User: A proline sits in one of the helices of bacterial fasciclin, within the site that this nanobody is modelled to cover. How does the starting design meet it?

Fasciclin target: MGDSIVDIAVADGRFTTLVAAVQAAGLAETLAGEGSFTVFAPTDDAFAALPEGTVEGLLNDIPALTDILLYHVVDGAVPAETVVTLDSATTLQGSDVTIEVRDGNVFLNGDVQVIITDIQASNGIIHVIDGVLLPQ

Starting nanobody: QVQLVESGGGLVQAGGSLRLSCAASGSIDRVIFMGWYRQAPGKQRELVAAILSNGRPVYADSVKGRFTISRDNAKNTVYLQMNSLKPGDTAVYYCNLRALLRGRLYDYWGQGTQVTVSS

The predicted pose of the binder on its target:
Amino acid sequence: MGDSIVDIAVADGRFTTLVAAVQAAGLAETLAGEGSFTVFAPTDDAFAALPEGTVEGLLNDIPALTDILLYHVVDGAVPAETVVTLDSATTLQGSDVTIEVRDGNVFLNGDVQVIITDIQASNGIIHVIDGVLLPQ
Amino acid sequence: QVQLVESGGGLVQAGGSLRLSCAASGSIDRVIFMGWYRQAPGKQRELVAAILSNGRPVYADSVKGRFTISRDNAKNTVYLQMNSLKPGDTAVYYCNLRALLRGRLYDYWGQGTQVTVSS
């Protein structure tokens, strides 16, 4: 069929840290499989903005890594035109991400901006974000 | 509903071995990982070992080389082989299953089994 969310993230080249994290947590098959997902995908620059050692620490704490990765995933395909109507979205992790529109731009949890929307995948949608979402 | 049935705990001398087992039953959309946590008195529950959905095991540093986790997919059962046990391994051991069910992440826990390692 077409490319899955994971296939697109691998091929893009901007998501190498995200892909490594997904593989380390054993989630690649989960996110490549059946169903429909919306992924808020941080770029490599977004990961680089985290305090030094944060990514390394998460790679050594698989339960915490799993929580954070699944906090970037919403069940179902949610296009940007729907996202902008919401005050929040509940993630697969179970906690909400808050959603706010300012000057035509979408911000998550107050300060993480959606910078590219509606990348279509065979099993859902990718929205590219400029920061890493952390469960509140 | 998901149910976890665990067994294999007990009292053992330092240097000895125990094998824990945990059988999972019920409806699960997708297993994220399955494994073992432990909690000693006055301490926080900590991950001991788990098998990820792709079959890869992960271990706490304190048990690497001494504990081996394995999975029997046909029986939905995980095993924790605990060798070279130390008094510091004394804890209640809890089976844990993390799974997606109806688009949400859930943690399921066994009742716990006591492991006591005497010096």

Advisor: The structures and binding effects here may be plausible, but all are computed rather than measured. Numbering runs sequentially along each chain, not by an antibody scheme. The proline, target Pro63, lies against binder Phe33 in CDR1 and Leu47 in the framework. CDR2 meets target Ala24 to Gly26, while CDR3 reaches target Asp67, Leu70 and the loop around Leu92. Each trial is compared with the parent, the best design so far.

User: What happens with binder Leu105 to Ile, in CDR3?

Advisor: The variant is a much poorer predicted binder. Ile105 keeps leucine's packing against target Leu70 and its backbone hydrogen bond with Leu92, and adds Gln93. Elsewhere, binder Arg104 gains target Leu92 and binder Leu52 loses target Gly26. These small shifts don't explain the drop.

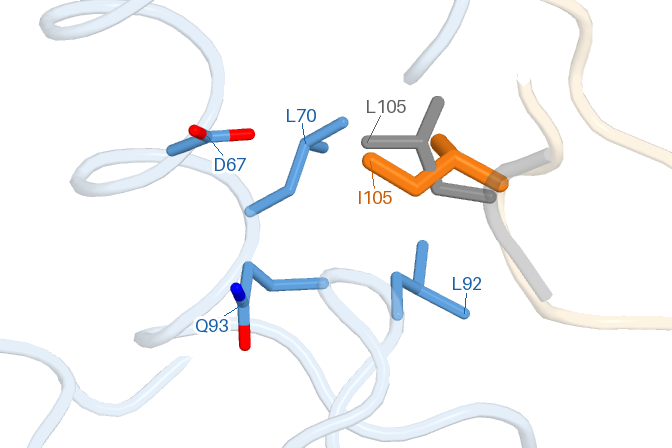
Binder Leu105 to Ile, with the old side chain gray, the new one orange, and target Asp67, Leu70, Leu92 and Gln93 blue. Dashes in these pictures mark polar contacts in a single prediction; the description keeps to bonds found in a majority of the models.

User: And binder Phe33 to Arg, in CDR1?

Advisor: This substitution is predicted to diminish binding. Phenylalanine rests on target Pro63, whereas arginine only grazes target Asp75, with the nanobody in a different pose. A flexible, charged side chain probably suits the nonpolar proline less than a flat ring does.

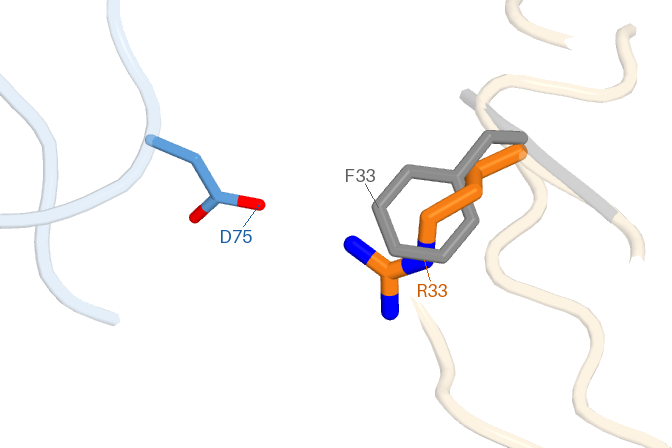
Phe33 to Arg near target Asp75, with the old binder laid onto the new pose.

User: What about binder Arg30 to Thr in CDR1, with Arg104 to Phe in CDR3?

Advisor: The pair underperforms in silico. Arg30 hydrogen-bonds to the backbone of target Thr30 and Glu34, while the shorter threonine only brushes target Thr30. Binder position 104 trades target Gly94 for Thr90. Lost reach may matter, but either substitution could be responsible.

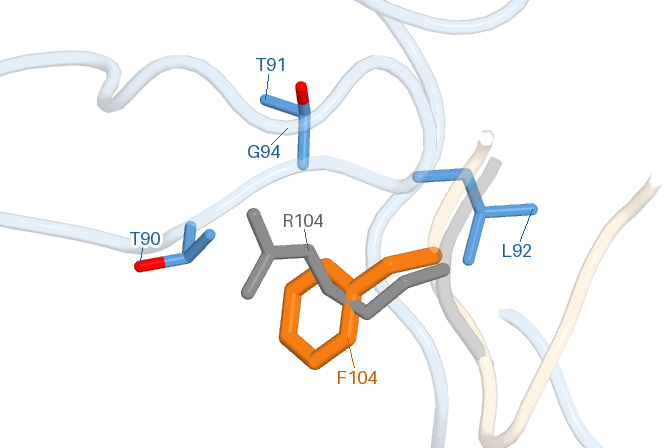
Arg104 to Phe beside target Thr90, Thr91, Leu92 and Gly94.

User: Suppose binder Ile32 goes to Gln in CDR1, and Leu100 to Met in CDR3.

Advisor: The modelled interface deteriorates sharply. In the parent, Ile32 meets target Leu27 and Leu100 meets target Leu92, but the variant cannot be placed reliably. Polar glutamine may be ill suited to a hydrophobic contact, though its effect isn't separated from methionine's.

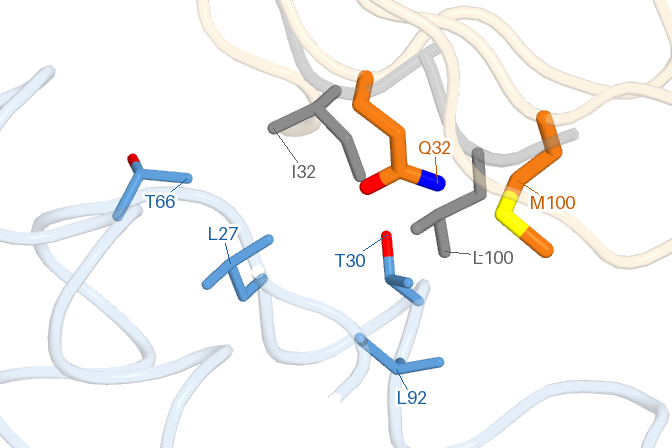
Ile32 to Gln and Leu100 to Met, laid onto the parent's pose near target Leu27, Thr30, Thr66 and Leu92.

User: How does binder Arg98 to Val, in CDR3, fare?

Advisor: It is predicted to destabilize the complex greatly. Arg98 forms a salt bridge with target Asp67 and a hydrogen bond to the backbone of Pro63. Valine's short, neutral side chain can supply neither, which probably explains why no dependable pose emerges.

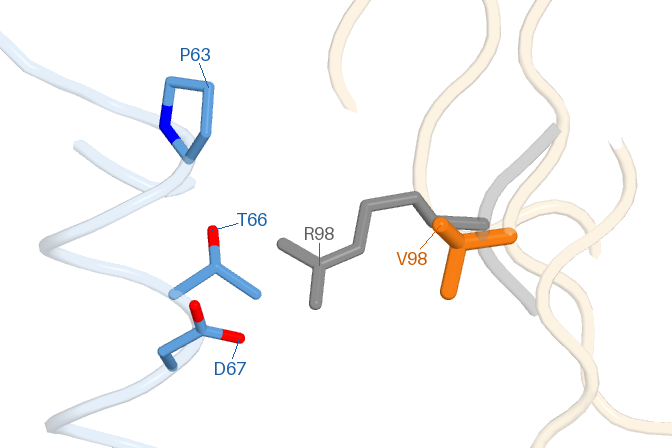
Arg98 to Val, laid onto the parent's pose beside target Pro63, Thr66 and Asp67.

User: What of binder Ile32 to Leu, together with Leu52 to Ala in CDR2?

Advisor: This is a better predicted binder and becomes the parent. Leu32 replaces packing on target Leu27 with light, scattered touches, and position 52 moves from target Ala25 and Gly26 to Ile62. Binder Phe33 gains target Thr66, while binder Asn54 and Arg56 gain hydrogen bonds to the backbone of target Gln23 and Leu59, respectively. Binder Arg30, Arg98 and Leu105 lose bonds to the target backbone. The smaller alanine may let CDR2 settle closer, but neither substitution is tested alone.

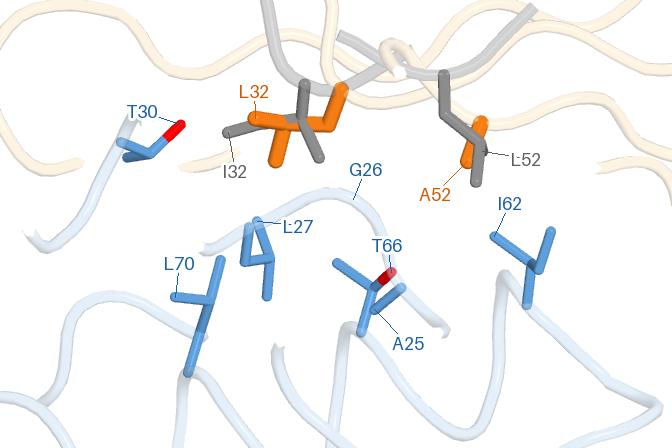
Leu52 to Ala and Ile32 to Leu among target Ala25, Gly26, Leu27, Ile62 and Thr66.

User: And binder Arg30 to Lys with Arg104 to Lys?

Advisor: Predicted binding is about unchanged, and the parent stays. Lys30 skims target Thr30 where arginine packs against it, and neither residue at 104 holds a lasting contact. Both substitutions keep the positive charge, which may explain the tolerance.

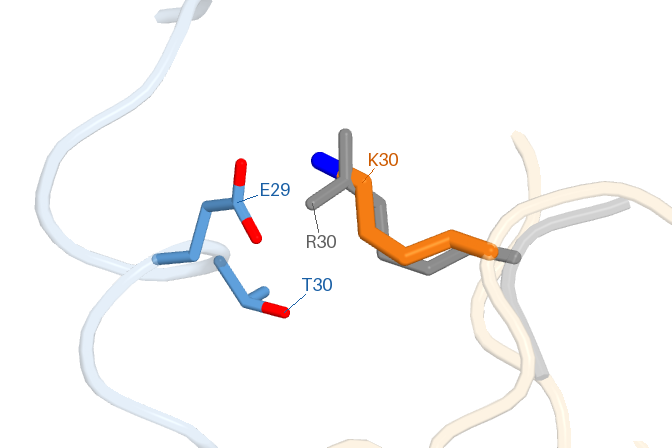
Arg30 to Lys near target Glu29 and Thr30.

User: What follows from binder Val58 to Ile in CDR2 and Gly103 to Leu in CDR3?

Advisor: The variant underperforms badly in silico. Ile58 lies against target Asn60 and Ile62, as valine does. Leu103 presses on target Phe37 and Asp75, whereas glycine lightly touches Asp75 and Leu92. The loop may need glycine's flexibility, but the contacts don't settle the cause.

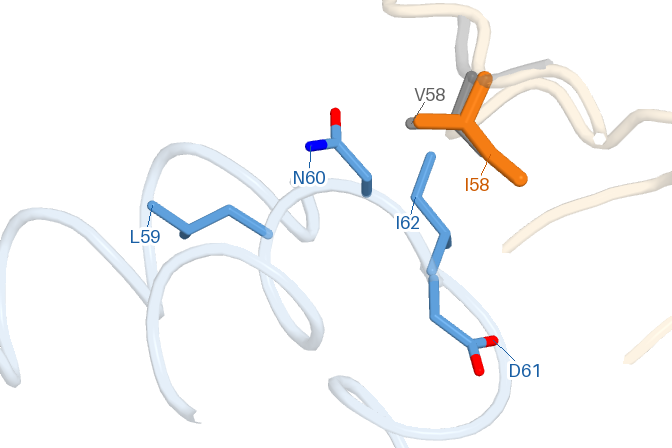
Val58 to Ile beside target Leu59, Asn60, Asp61 and Ile62.

User: How about binder Arg98 to Asn?

Advisor: It is predicted to diminish binding severely. The parent's salt bridge to target Asp67 goes, and the variant has no trustworthy placement. Asparagine is polar but short and uncharged, so polarity alone seems insufficient here.

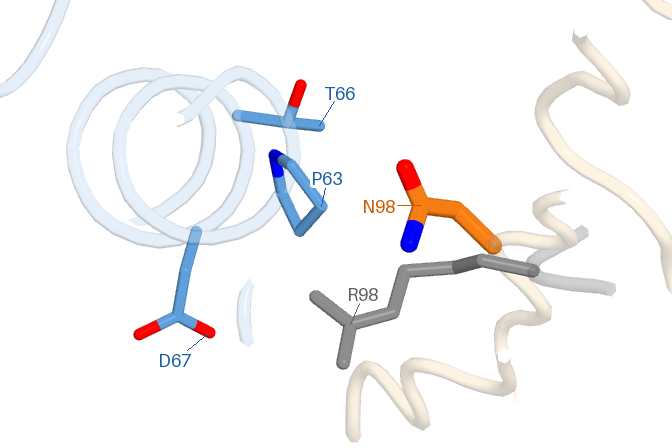
Arg98 to Asn with target Pro63, Thr66 and Asp67.

User: Take binder Ser53 to Lys in CDR2, plus Leu100 to Val.

Advisor: That gives a far poorer predicted binder, with no settled pose. In the parent, Ser53 hydrogen-bonds to the backbone of target Gly26, and Leu100 just reaches target Thr30. Long lysine may not fit where compact serine does, though valine could also disturb CDR3.

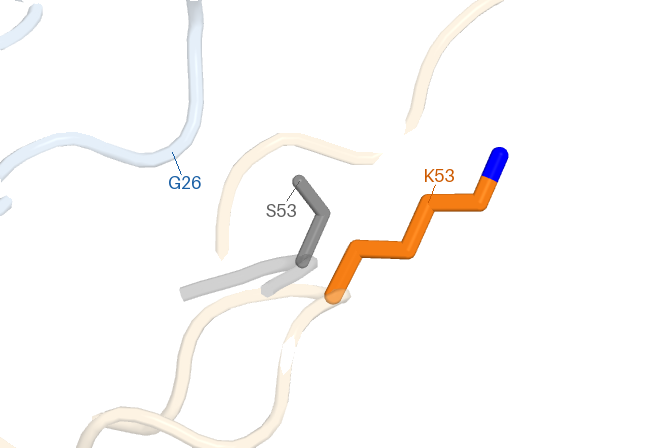
Ser53 to Lys, laid onto the parent's pose at target Gly26.

User: What does binder Arg56 to Tyr do in CDR2?

Advisor: The modelled interface deteriorates greatly. Arg56 hydrogen-bonds to the backbone of both target Ala24 and Leu59, whereas tyrosine finds no stable partner. The pose shifts, binder Phe33 loses target Thr66, and binder Ser53 and Asn54 lose target Gly26. Arginine's reach and multiple hydrogen-bond donors apparently hold this region in place.

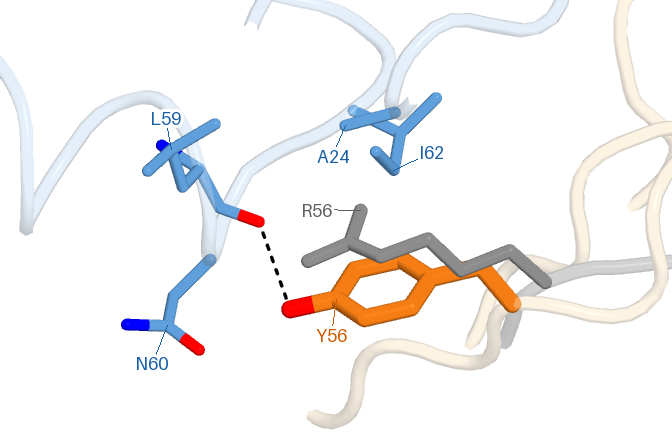
Arg56 to Tyr near target Ala24, Leu59, Asn60 and Ile62.

User: And binder Ser53 to Arg with Arg56 to Ile?

Advisor: Together they are predicted to destabilize the complex strongly, and the pose becomes uncertain. They replace the residues that bond to the target backbone at Gly26, Ala24 and Leu59. CDR2 keeps its net charge, so side-chain placement probably matters more than charge alone.

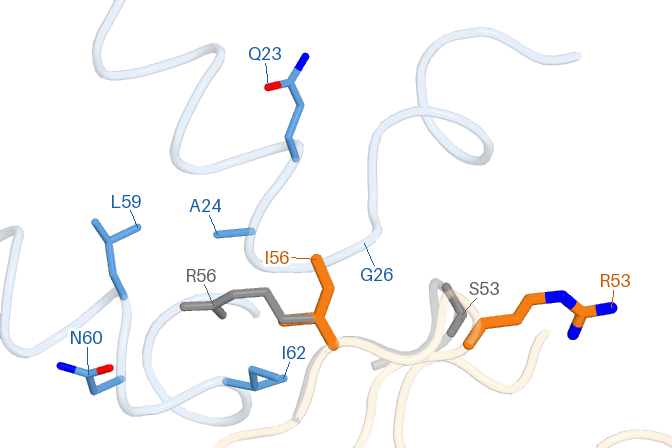
Arg56 to Ile and Ser53 to Arg, laid onto the parent's pose near target Ala24, Gly26 and Leu59.

User: What about binder Phe33 to Asn with Arg98 to Tyr?

Advisor: In silico, this underperforms by a wide margin. The parent's ring covers target Ile62, Pro63 and Thr66, and its arginine pairs with Asp67. The variant sits differently, with Asn33 hydrogen-bonding to target Thr85 and Tyr98 to target Thr82. Those new bonds seem a poor exchange for the original site.

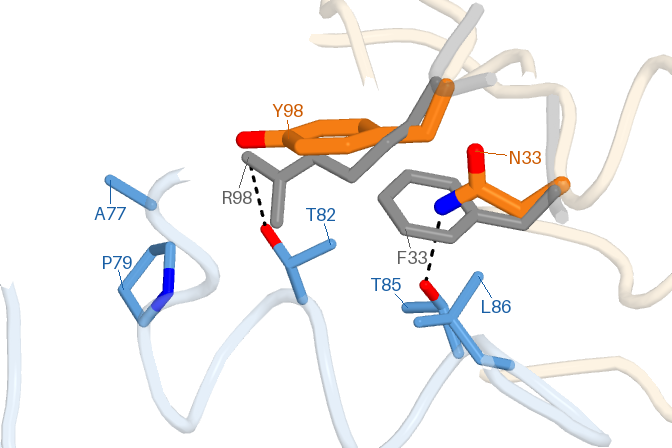
Phe33 to Asn and Arg98 to Tyr near target Thr82, Thr85 and Leu86, with the old binder laid onto the new pose.

User: How does binder Val58 to Asn fare?

Advisor: It is predicted to boost binding and is carried forward. Asn58 keeps valine's packing on target Asn60 and Ile62, adds Asp61, and hydrogen-bonds to the backbone of Asn60 and Ile62. Its amide likely satisfies exposed backbone groups that valine can only cover.

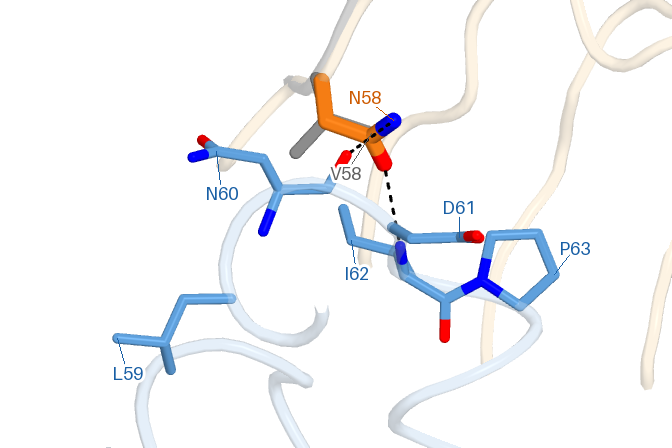
Val58 to Asn along target Leu59 to Pro63.

User: What happens with binder Phe33 to Tyr and, in CDR2, Asn54 to Gly?

Advisor: The result is a poorer predicted binder. Tyr33 retains the ring's contacts with target Ile62, Pro63 and Thr66. Gly54 loses asparagine's bond to the backbone of target Gln23 and scarcely meets Gly26, while binder Arg56 loses its bond to target Ala24. This points toward the glycine without isolating it.

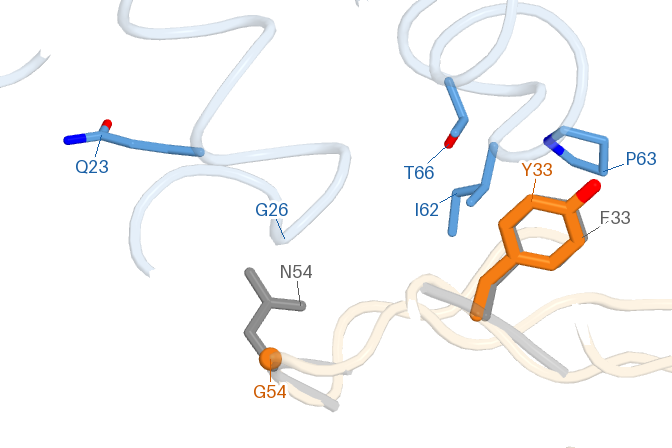
Phe33 to Tyr and Asn54 to Gly with target Gln23, Gly26, Ile62, Pro63 and Thr66.

User: And binder Arg30 to His with Arg98 to His?

Advisor: These are predicted to diminish binding greatly. In this parent, Arg30 bonds to the backbone of target Glu34 and Arg98 pairs with target Asp67, but neither histidine keeps a consistent contact. Histidine is shorter and mostly neutral, so the lost salt bridge is a likely contributor.

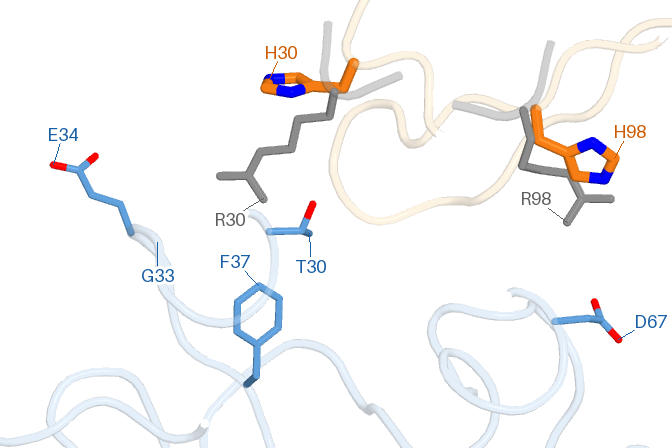
Arg30 to His and Arg98 to His near target Thr30, Glu34 and Asp67.

User: What does binder Asn58 to Met do?

Advisor: The modelled interface deteriorates. Methionine still lies along target Asn60, Asp61 and Ile62 but lacks the hydrogen bonds to their backbone, and binder Ala50 loses target Pro63. As with valine, packing alone appears to offer less than the amide does.

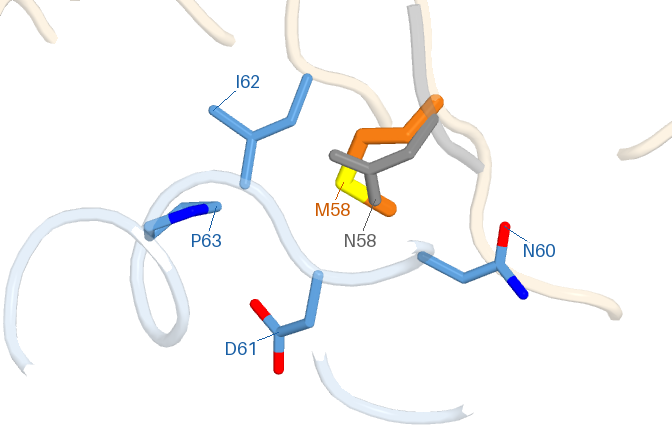
Asn58 to Met beside target Asn60, Asp61, Ile62 and Pro63.

User: How about binder Phe33 to Tyr with Leu105 to Ala?

Advisor: This pair outperforms the parent in silico and is kept. Tyr33 covers target Ile62, Pro63 and Thr66, as phenylalanine does. Ala105 gives up packing on target Leu70, Leu92 and Gln93 but restores the backbone-to-backbone hydrogen bond with Leu92. Binder Leu32 gains packing on target Thr66, and binder Arg104 on target Leu92. A small residue may let the backbones approach, though the credit belongs to the pair.

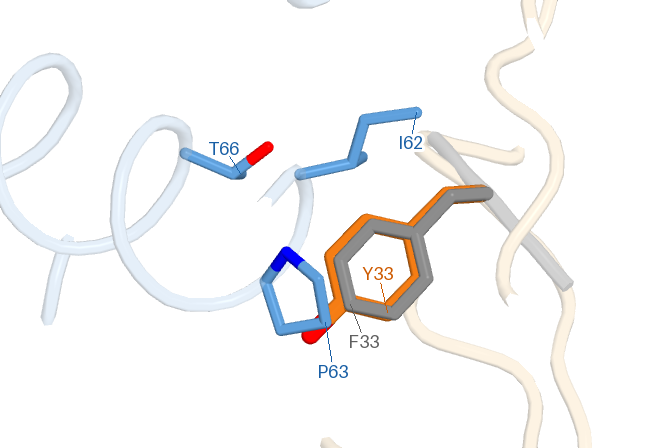
Phe33 to Tyr against target Ile62, Pro63 and Thr66.

User: Which design is best overall?

Advisor: The one combining Ile32 to Leu, Phe33 to Tyr, Leu52 to Ala, Val58 to Asn and Leu105 to Ala. It is a far better predicted binder than the start, and its interface is modelled with confidence.

Final nanobody: QVQLVESGGGLVQAGGSLRLSCAASGSIDRVLYMGWYRQAPGKQRELVAAIASNGRPNYADSVKGRFTISRDNAKNTVYLQMNSLKPGDTAVYYCNLRALLRGRAYDYWGQGTQVTVSS

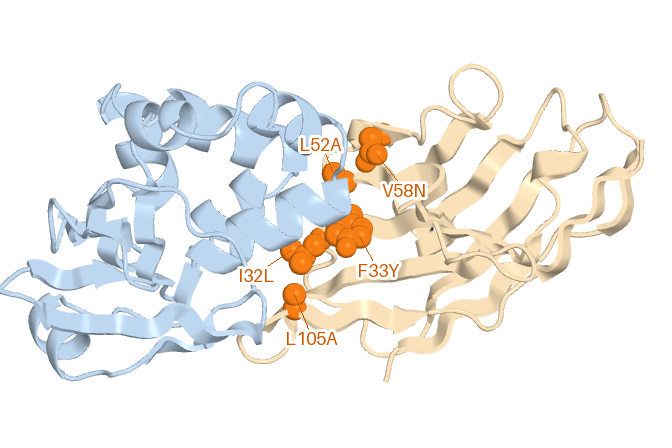
The whole final complex, with the target pale blue, the binder pale orange, and side chains that differ from the start as orange spheres.

User: So what does this target want from a binder?

Advisor: The predictions favor arginine at binder position 98 to pair with target Asp67, and an aromatic ring at binder position 33 over target Ile62, Pro63 and Thr66. In CDR2 they favor side chains that hydrogen-bond to the target's backbone: Arg56 to target Ala24 and Leu59, and Asn58 to target Asn60 and Ile62. Binder Ser53 and Asn54 appear to serve likewise, although they change only in paired substitutions.

Also on paired evidence, the predictions favor leucine at binder positions 32 and 100 and small alanines at 52 and 105, while lysine is tolerated at 30 and 104. They disfavor replacing Arg56 or Arg98, putting arginine at 33, or using isoleucine at 105, and they suggest caution over bulk at 103. Extra packing alone does not reliably improve predicted binding here.